# Editing a nanobody against the UPF0147 protein AYL30_000140

The nanobody covers a largely helical surface of UPF0147 protein AYL30_000140, from the TACK group, where a tryptophan lies among polar and charged side chains. All structures and binding effects described here are predicted by computer, not measured in a laboratory.

Target sequence: MSRRKRKIEEYERNIAQAMEILQAISEDTTTPRNIRRAAKNAMDSLQDQSLSHAVRAANAIGILDEISQDPNMPPYTRTRVWNVVSVLENIKD

Starting binder: DVQLVESGGGLVQPGGSLRLSCAASGFTSSIRVDSWFRQAPGKEREFIGAIRVSNGRLYYAVSEKGRFTISRDNSKNTLYLQMNSLRPEDTAVYYCAAFIFFSAESPFYTLIYWGQGTLVTVSS

The two are predicted to dock like this:
């Protein structure tokens, strides 16, 4: 009861944190358009209720890892993207 | 207390190879990404690649794919950059950086630590 509930609550908090950072990236007009679009796509992945938390997180991480190869990503944005990956990588089934 | 110290820079001829090291000390977290950047004279700092310390996941700038290899010796807490097939346009000061994430904190944040850099000159 408490262990499983506590783990699910942790995953929901991690997803909420990731959503908050991704929203900020997507709304920052100083961030290149392709990176803002990738942030929105990752958010859509995290909100796909038809999938488990782990699959949602893995899909979002894939999108973010791909865009992390862009040499034009501003350093502060790269830091935020890496932080999102750090939040999501602990979500497992 | 945290330190990053690059070494291994120097003069090398075109087509040559060089291995850079970045010794890290004073870090209390493995929730971080260790990375290499470079800055050529008169240019903006450029991302080269990175490794996530917790699981070894690698990131490379597309422009450097195939010539540069990032690795890490966890027992020595040391980051490496192997550079092959060097060209004059690779001349730059090379920096290591550590991005530390506090994702379990509220509000969470990131700290960035930079080394002082090591000069690589590629010239005949």
């Amino acid at each position: 009861m408490s262990r499983r509930k506590r783990k699910i609550e942790e995953y929901e908090r991690n997803i909420a944190q990731a959503m908050e950072i991704l929203q900020a990236i997507s709304e920052d007009t100083t961030t290149p358009r392709n990176i803002r679009r990738a942030a929105k796509n990752a958010m859509d992945s995290l909100q796909d209720q038809s999938l488990s938390h782990a699959v949602r997180a893995a899909n979002a991480i894939g999108i973010l890892d791909e865009i992390s190869q862009d040499p034009n990503m501003p350093p502060y944005t790269r830091t935020r993207v890496w932080n999102v990956v750090s939040v999501l990588e602990n979500i497992k089934d | 207390d945290v330190q990053l110290v690059e070494s291994g820079g120097g003069l090398v001829q075109p087509g040559g190879s060089l291995r850079l090291s970045c010794a890290a000390s004073g870090f209390t977290s493995s929730i971080r990404v260790d990375s290499w950047f470079r800055q050529a004279p008169g240019k903006e700092r450029e991302f080269i690649g990175a490794i996530r310390v917790s699981n070894g996941r690698l990131y490379y700038a597309v422009s450097e794919k195939g010539r540069f290899t990032i690795s890490r010796d966890n027992s020595k807490n040391t980051l490496y950059l192997q550079m092959n097939s060097l060209r004059p346009e690779d001349t730059a000061v090379y920096y290591c950086a550590a991005f530390i994430f506090f994702s379990a904190e509220s509000p969470f944040y990131t700290l960035i630590y930079w080394g002082q850099g090591t000069l690589v000159t590629v010239s005949s």

At the start, binder residues V33, F47, A50, Y59, F99 and F101 gather around target W82. The binder's R57 and R52 form salt bridges with target D65 and E89, respectively.

Each mutant is made from the reference, the best design so far, and compared with it. Its edits carry forward only if it comes out ahead.

## F108→M

Q: What does F108→M do in the binder's CDR3?

A: It comes out about level in the prediction, so F108 stays. The ring lies against target Q17, I21 and N83, while methionine meets Q17 and V87. A long, flexible hydrophobic chain seems an adequate substitute here.

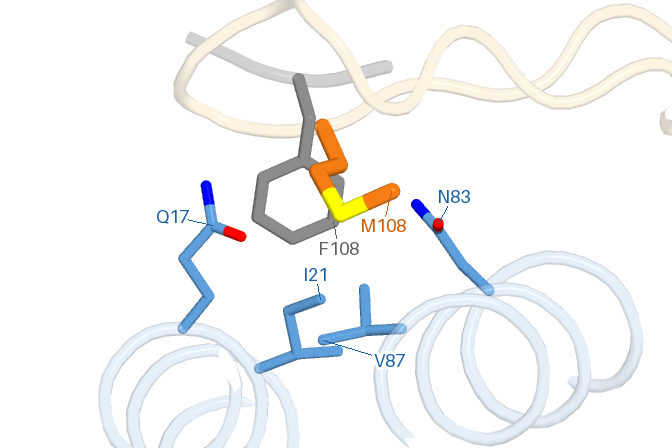
F108→M, with the old side chain gray, the new one orange, and target Q17, I21, N83 and V87 blue. Dashes in these pictures mark polar contacts in a single prediction; the text follows the consensus of the predictions, so the two can differ.

## I112→D

Q: How does I112→D in CDR3 fare?

A: The mutant comes out ahead in the prediction and becomes the reference. Isoleucine only grazes target T79, and aspartate makes no lasting contact. Binder Y59 and Y60 gain contacts with target Q69, while binder R52 loses its salt bridge to E89 and binder T110 leaves T79. These exchanges do not clearly explain the gain.

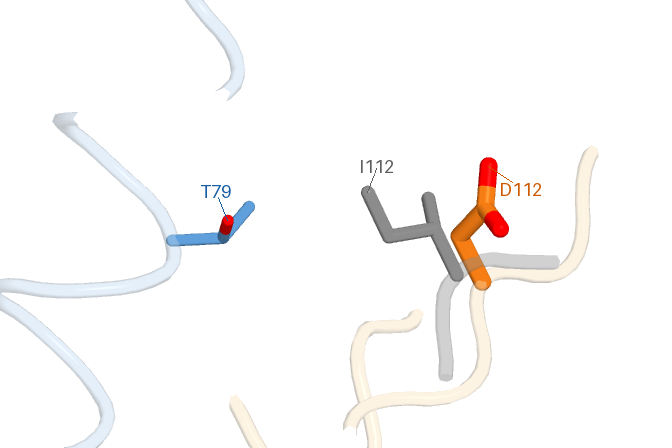
I112→D beside target T79.

## V33→Y, Y59→F and Y109→F

Q: What follows from V33→Y in CDR1, Y59→F in CDR2 and Y109→F in CDR3?

A: Together they come out ahead in the prediction, and all are kept. Y33 offers target W82 a ring in place of a small side chain. F59 gives up the hydrogen bond to target D65 but still rests against D65 and S68. Binder position 109 only brushes target N83 either way. Binder R32 and R52 gain salt bridges to target E89 and D65, respectively. This mutant alone cannot apportion the credit.

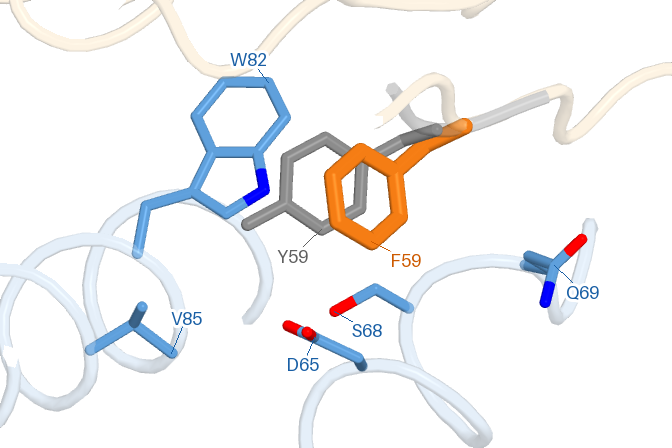
Y59→F with target D65, S68, Q69, W82 and V85.

## P107→R

Q: What is the effect of P107→R in CDR3?

A: In the prediction it comes out ahead, giving a new reference. Neither residue holds a contact with the target. Binder F99, F101 and F108 newly reach target N83, V87 and N14, respectively, though F101 leaves W82. Removing proline may let the loop settle differently.

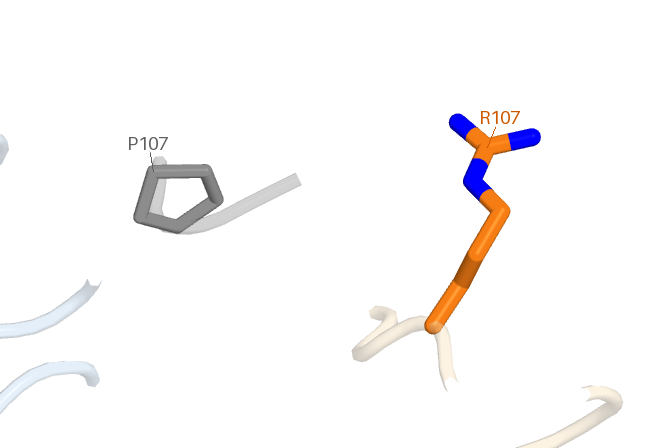
P107→R, with the old binder laid onto the new pose and no target residue near enough to draw.

## Y33→V, F101→P and F108→I

Q: How do Y33→V, F101→P and F108→I perform together?

A: They come out far behind in the prediction. The original rings touch target W82, S86, V87, N14 and Q17. The mutant cannot be placed reliably on the target, so there are no new contacts to interpret.

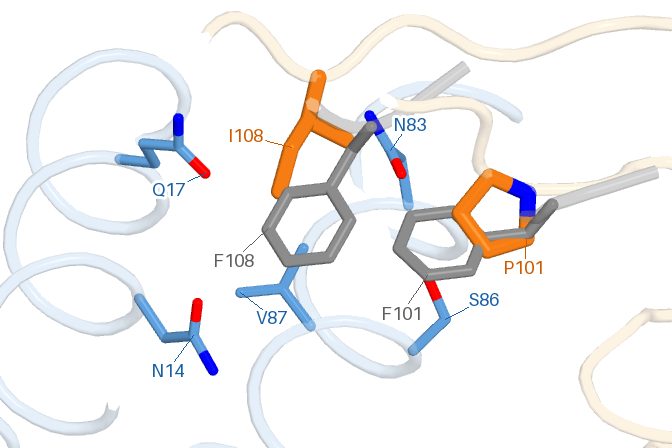
F108→I and F101→P with target N14, Q17, N83, S86 and V87.

## F59→Y

Q: What happens with F59→Y in CDR2?

A: Tyrosine comes out far behind in the prediction. It regains the hydrogen bond to target D65 but loses the contact that F59 now has with target Q69. The hydroxyl may cost more to bury and accommodate than its bond repays.

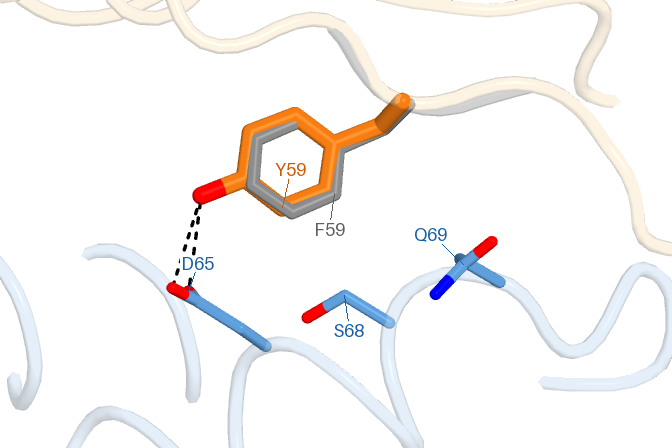
F59→Y near target D65, S68 and Q69.

## Y33→V, S106→G and F108→I

Q: Where do Y33→V, S106→G and F108→I leave the design?

A: It comes out far behind in the prediction, with no dependable binding pose. Binder S106 has no stable contact to lose, whereas Y33 meets target W82 and F108 meets N14, Q17 and V87. The effects cannot be separated here.

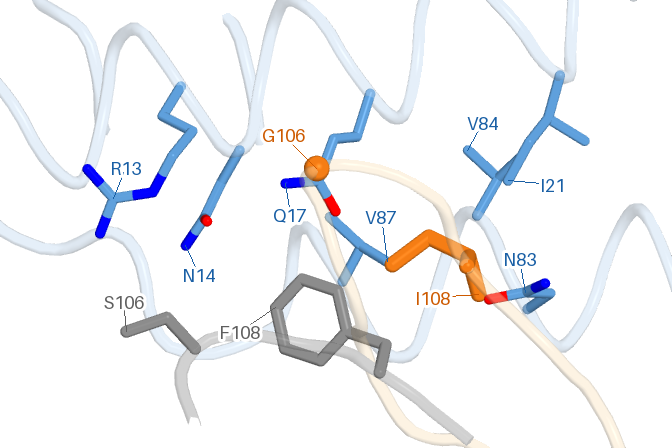
F108→I and S106→G laid onto the earlier design's pose, with target residues including N14, Q17 and V87.

## F108→I

Q: What does F108→I do on its own?

A: This CDR3 edit comes out far behind in the prediction. Isoleucine keeps target Q17 and V87 and adds N83, but misses N14. Since methionine is tolerated in the starting design, the trouble may be isoleucine's shorter, branched shape, although the backgrounds differ.

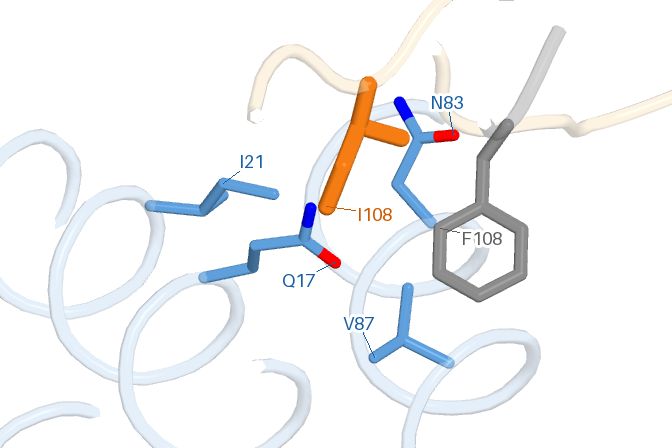
F108→I with target Q17, I21, N83 and V87, the old binder laid onto the new pose.

## Y33→V, F59→Y and F99→H

Q: What comes of combining Y33→V, F59→Y and F99→H?

A: The combination comes out far behind in the prediction. V33 still touches target W82, and Y59 bonds to target D65 but leaves Q69. In CDR3, H99 retains target W82 while losing T79 and N83. F59→Y is costly alone, so histidine's share is uncertain.

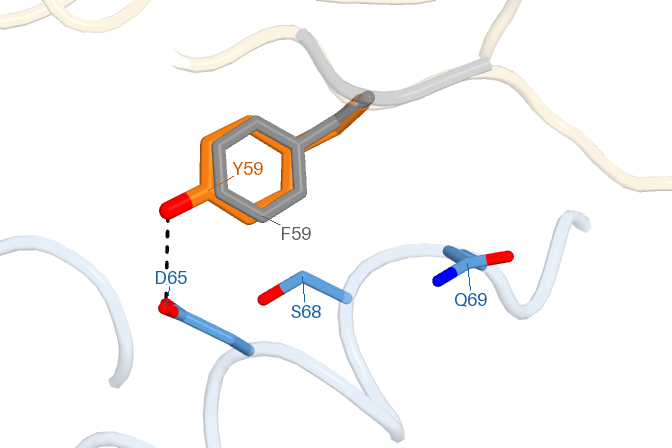
F59→Y beside target D65, S68 and Q69.

## Y33→V

Q: How does Y33→V fare alone in CDR1?

A: Valine comes out far behind in the prediction, and the binder's placement becomes uncertain. Tyrosine's broad ring probably supports target W82 better. Valine does reach W82 in other designs, including the start, so merely touching it appears insufficient.

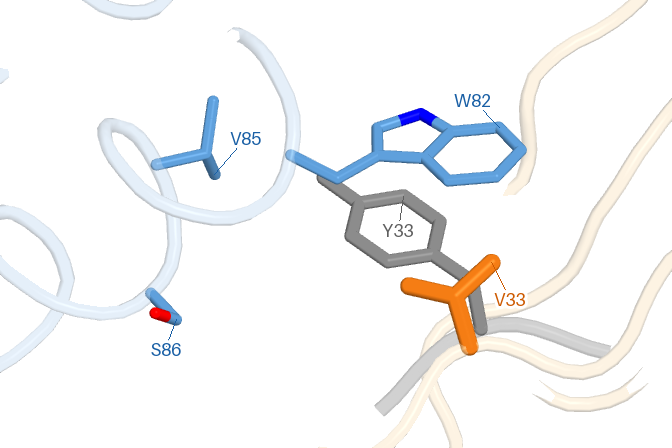
Y33→V with target W82, V85 and S86.

## F99→H, S103→Y and F108→I

Q: What if CDR3 takes F99→H, S103→Y and F108→I?

A: In the prediction, this mutant comes out far behind. Y103 reaches target Q17, where serine has no lasting contact. However, H99 loses target T79 and N83, and I108 loses N14 and Q17. The added ring evidently does not compensate for the other edits.

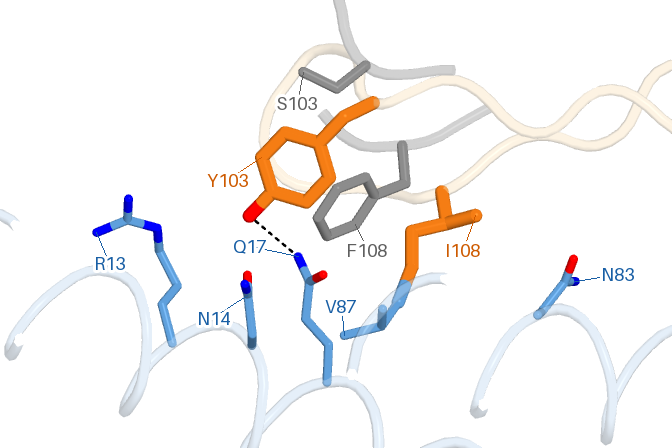
F108→I and S103→Y with target R13, N14, Q17, N83 and V87.

## Y33→V, F59→Y and F101→P

Q: How does the binder respond to Y33→V, F59→Y and F101→P?

A: It comes out far behind in the prediction and sits differently on the target. V33 keeps target W82 and Y59 bonds to D65, but P101 loses the ring's hold on S86 and V87. Binder A61 and W114 find target P71 and P75, which suggests a drift toward a less favorable position.

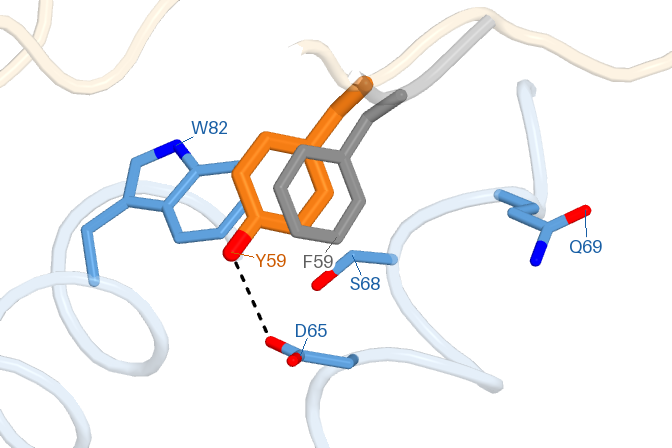
F59→Y among target D65, S68, Q69 and W82.

## F101→P

Q: What does F101→P do by itself in CDR3?

A: Proline comes out far behind in the prediction. It keeps target S86 but loses V87, and binder F108 leaves target N14 and Q17 as binder F102 moves onto Q17 and I21. Beyond removing an aromatic ring, proline probably bends the loop into another shape.

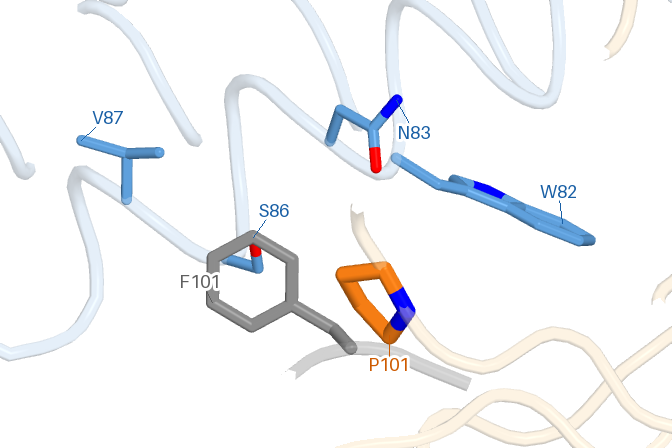
F101→P with target W82, N83, S86 and V87.

## F108→S

Q: What is the result of F108→S?

A: The mutant comes out far behind in the prediction. Serine forms a hydrogen bond with target N83 but gives up the ring's contacts with N14, Q17 and V87. A small polar group seems unable to cover this patch as a long hydrophobic one does.

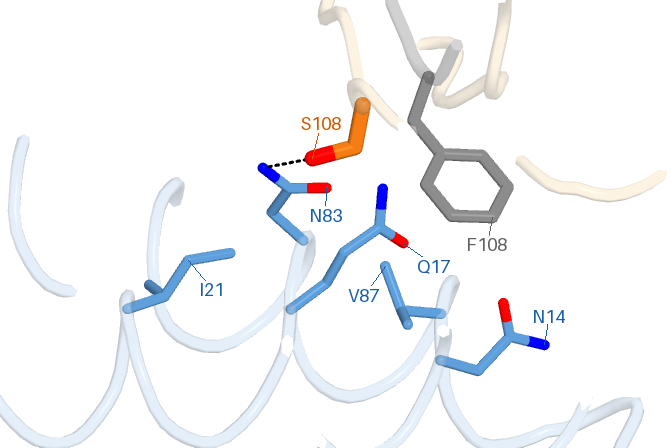
F108→S near target N14, Q17, I21, N83 and V87.

## F99→L

Q: How does F99→L in CDR3 compare with the reference?

A: Leucine comes out behind in the prediction. It stays against target T79 but no longer reaches W82 or N83. Hydrophobicity alone seems not to replace the span of a flat ring.

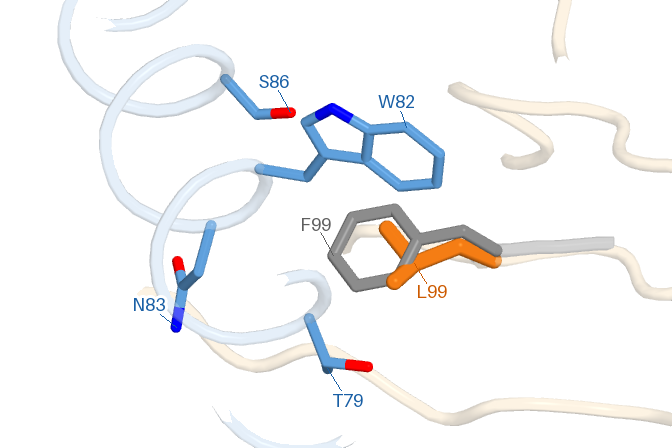
F99→L with target T79, W82, N83 and S86.

## Y33→V, S106→G and T110→G

Q: What happens when Y33→V joins S106→G and T110→G?

A: The set comes out far behind in the prediction, and the binder moves. V33 still meets target W82, and G106 only skims Q17. Where T110 rests on target N83, glycine hardly reaches it. The glycines may loosen CDR3, but Y33→V alone already brings a large loss.

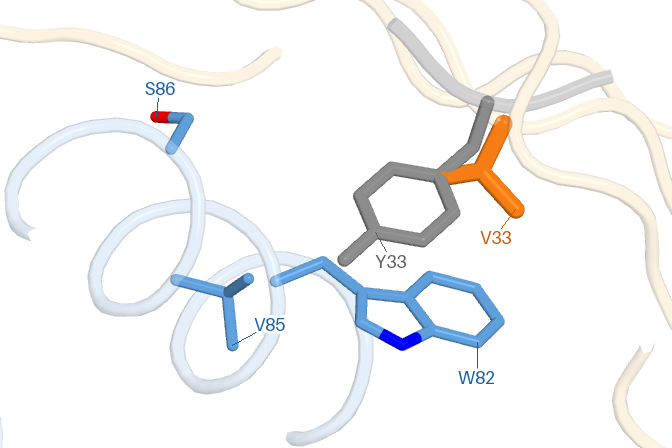
Y33→V beside target W82, V85 and S86.

## F59→K

Q: What does F59→K bring to CDR2?

A: Lysine comes out far behind in the prediction. It makes a salt bridge with target D65 in place of the ring's contacts with D65, S68 and Q69. The binder repositions, and its R32 and R52 lose their salt bridges. Charge pairing here seems a poor trade for a fitted nonpolar ring.

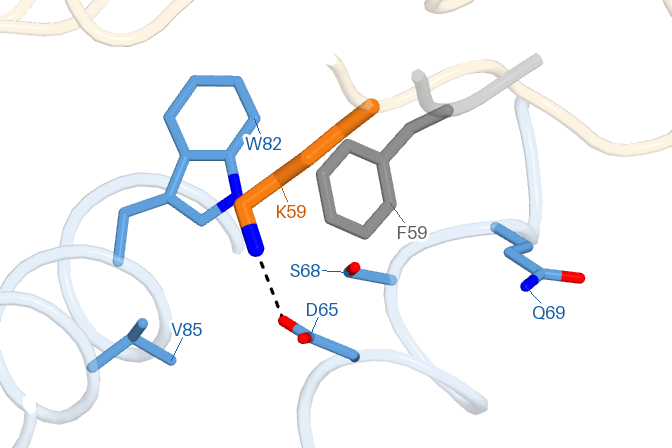
F59→K with target D65, S68, Q69, W82 and V85.

## R57→Y, F99→E and F101→P

Q: How do R57→Y in CDR2 and F99→E and F101→P in CDR3 fare?

A: They come out far behind in the prediction, without a trustworthy pose. The edits remove a salt-bridge partner of target D65 and the rings covering target T79, W82, N83, S86 and V87. Only F101→P is tested alone, so the other edits' shares are unknown.

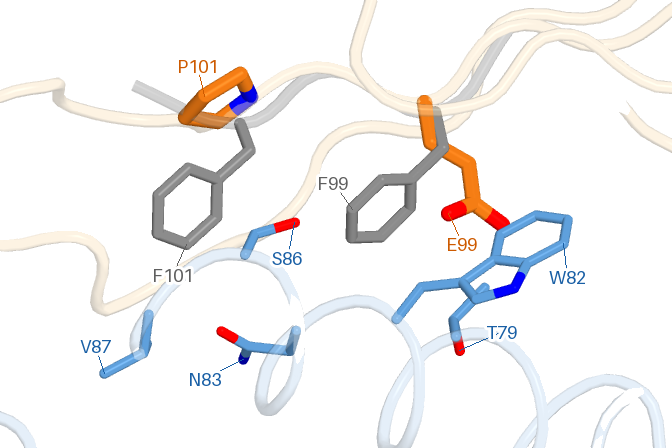
F99→E and F101→P laid onto the earlier design's pose, with target T79, W82, N83, S86 and V87.

## What this target wants from a binder

The best design carries V33→Y, Y59→F, P107→R, Y109→F and I112→D. It comes out far ahead of the start in the prediction, with a confidently modelled interface.

Final binder: DVQLVESGGGLVQPGGSLRLSCAASGFTSSIRYDSWFRQAPGKEREFIGAIRVSNGRLFYAVSEKGRFTISRDNSKNTLYLQMNSLRPEDTAVYYCAAFIFFSAESRFFTLDYWGQGTLVTVSS

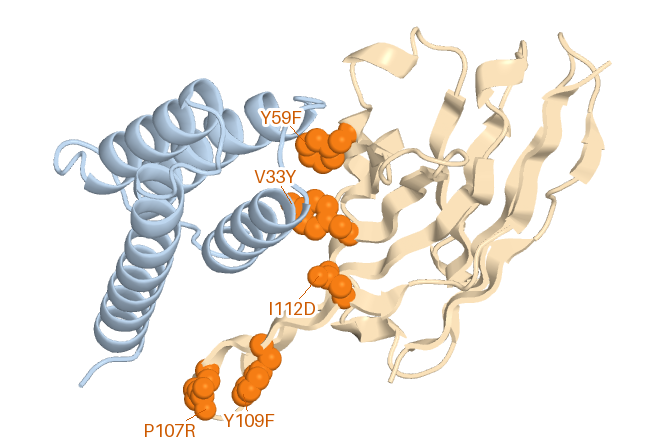
The whole final complex, with the target pale blue, the binder pale orange and side chains that differ from the start as orange spheres.

The predictions favor aromatic rings around target W82: tyrosine at binder position 33 and phenylalanine at 99, alongside the unedited framework F47. At binder position 59 they favor phenylalanine against target D65, S68 and Q69. In CDR3, they favor F101 over target S86 and V87, and a long hydrophobic side chain at 108, where phenylalanine spans target N14, Q17 and V87.

Polar contacts flank these rings. Binder R52 and R57 pair with target D65, while binder R32 and S54 engage target E89, though no single edit tests these positions. The predictions also favor R107 and D112 in the binder, apparently through indirect effects.

They disfavor valine at binder position 33, leucine at 99, proline at 101, and isoleucine or serine at 108. Tyrosine and lysine at 59 are also worth avoiding, since each adds a polar bond to target D65 yet leaves predicted binding far weaker.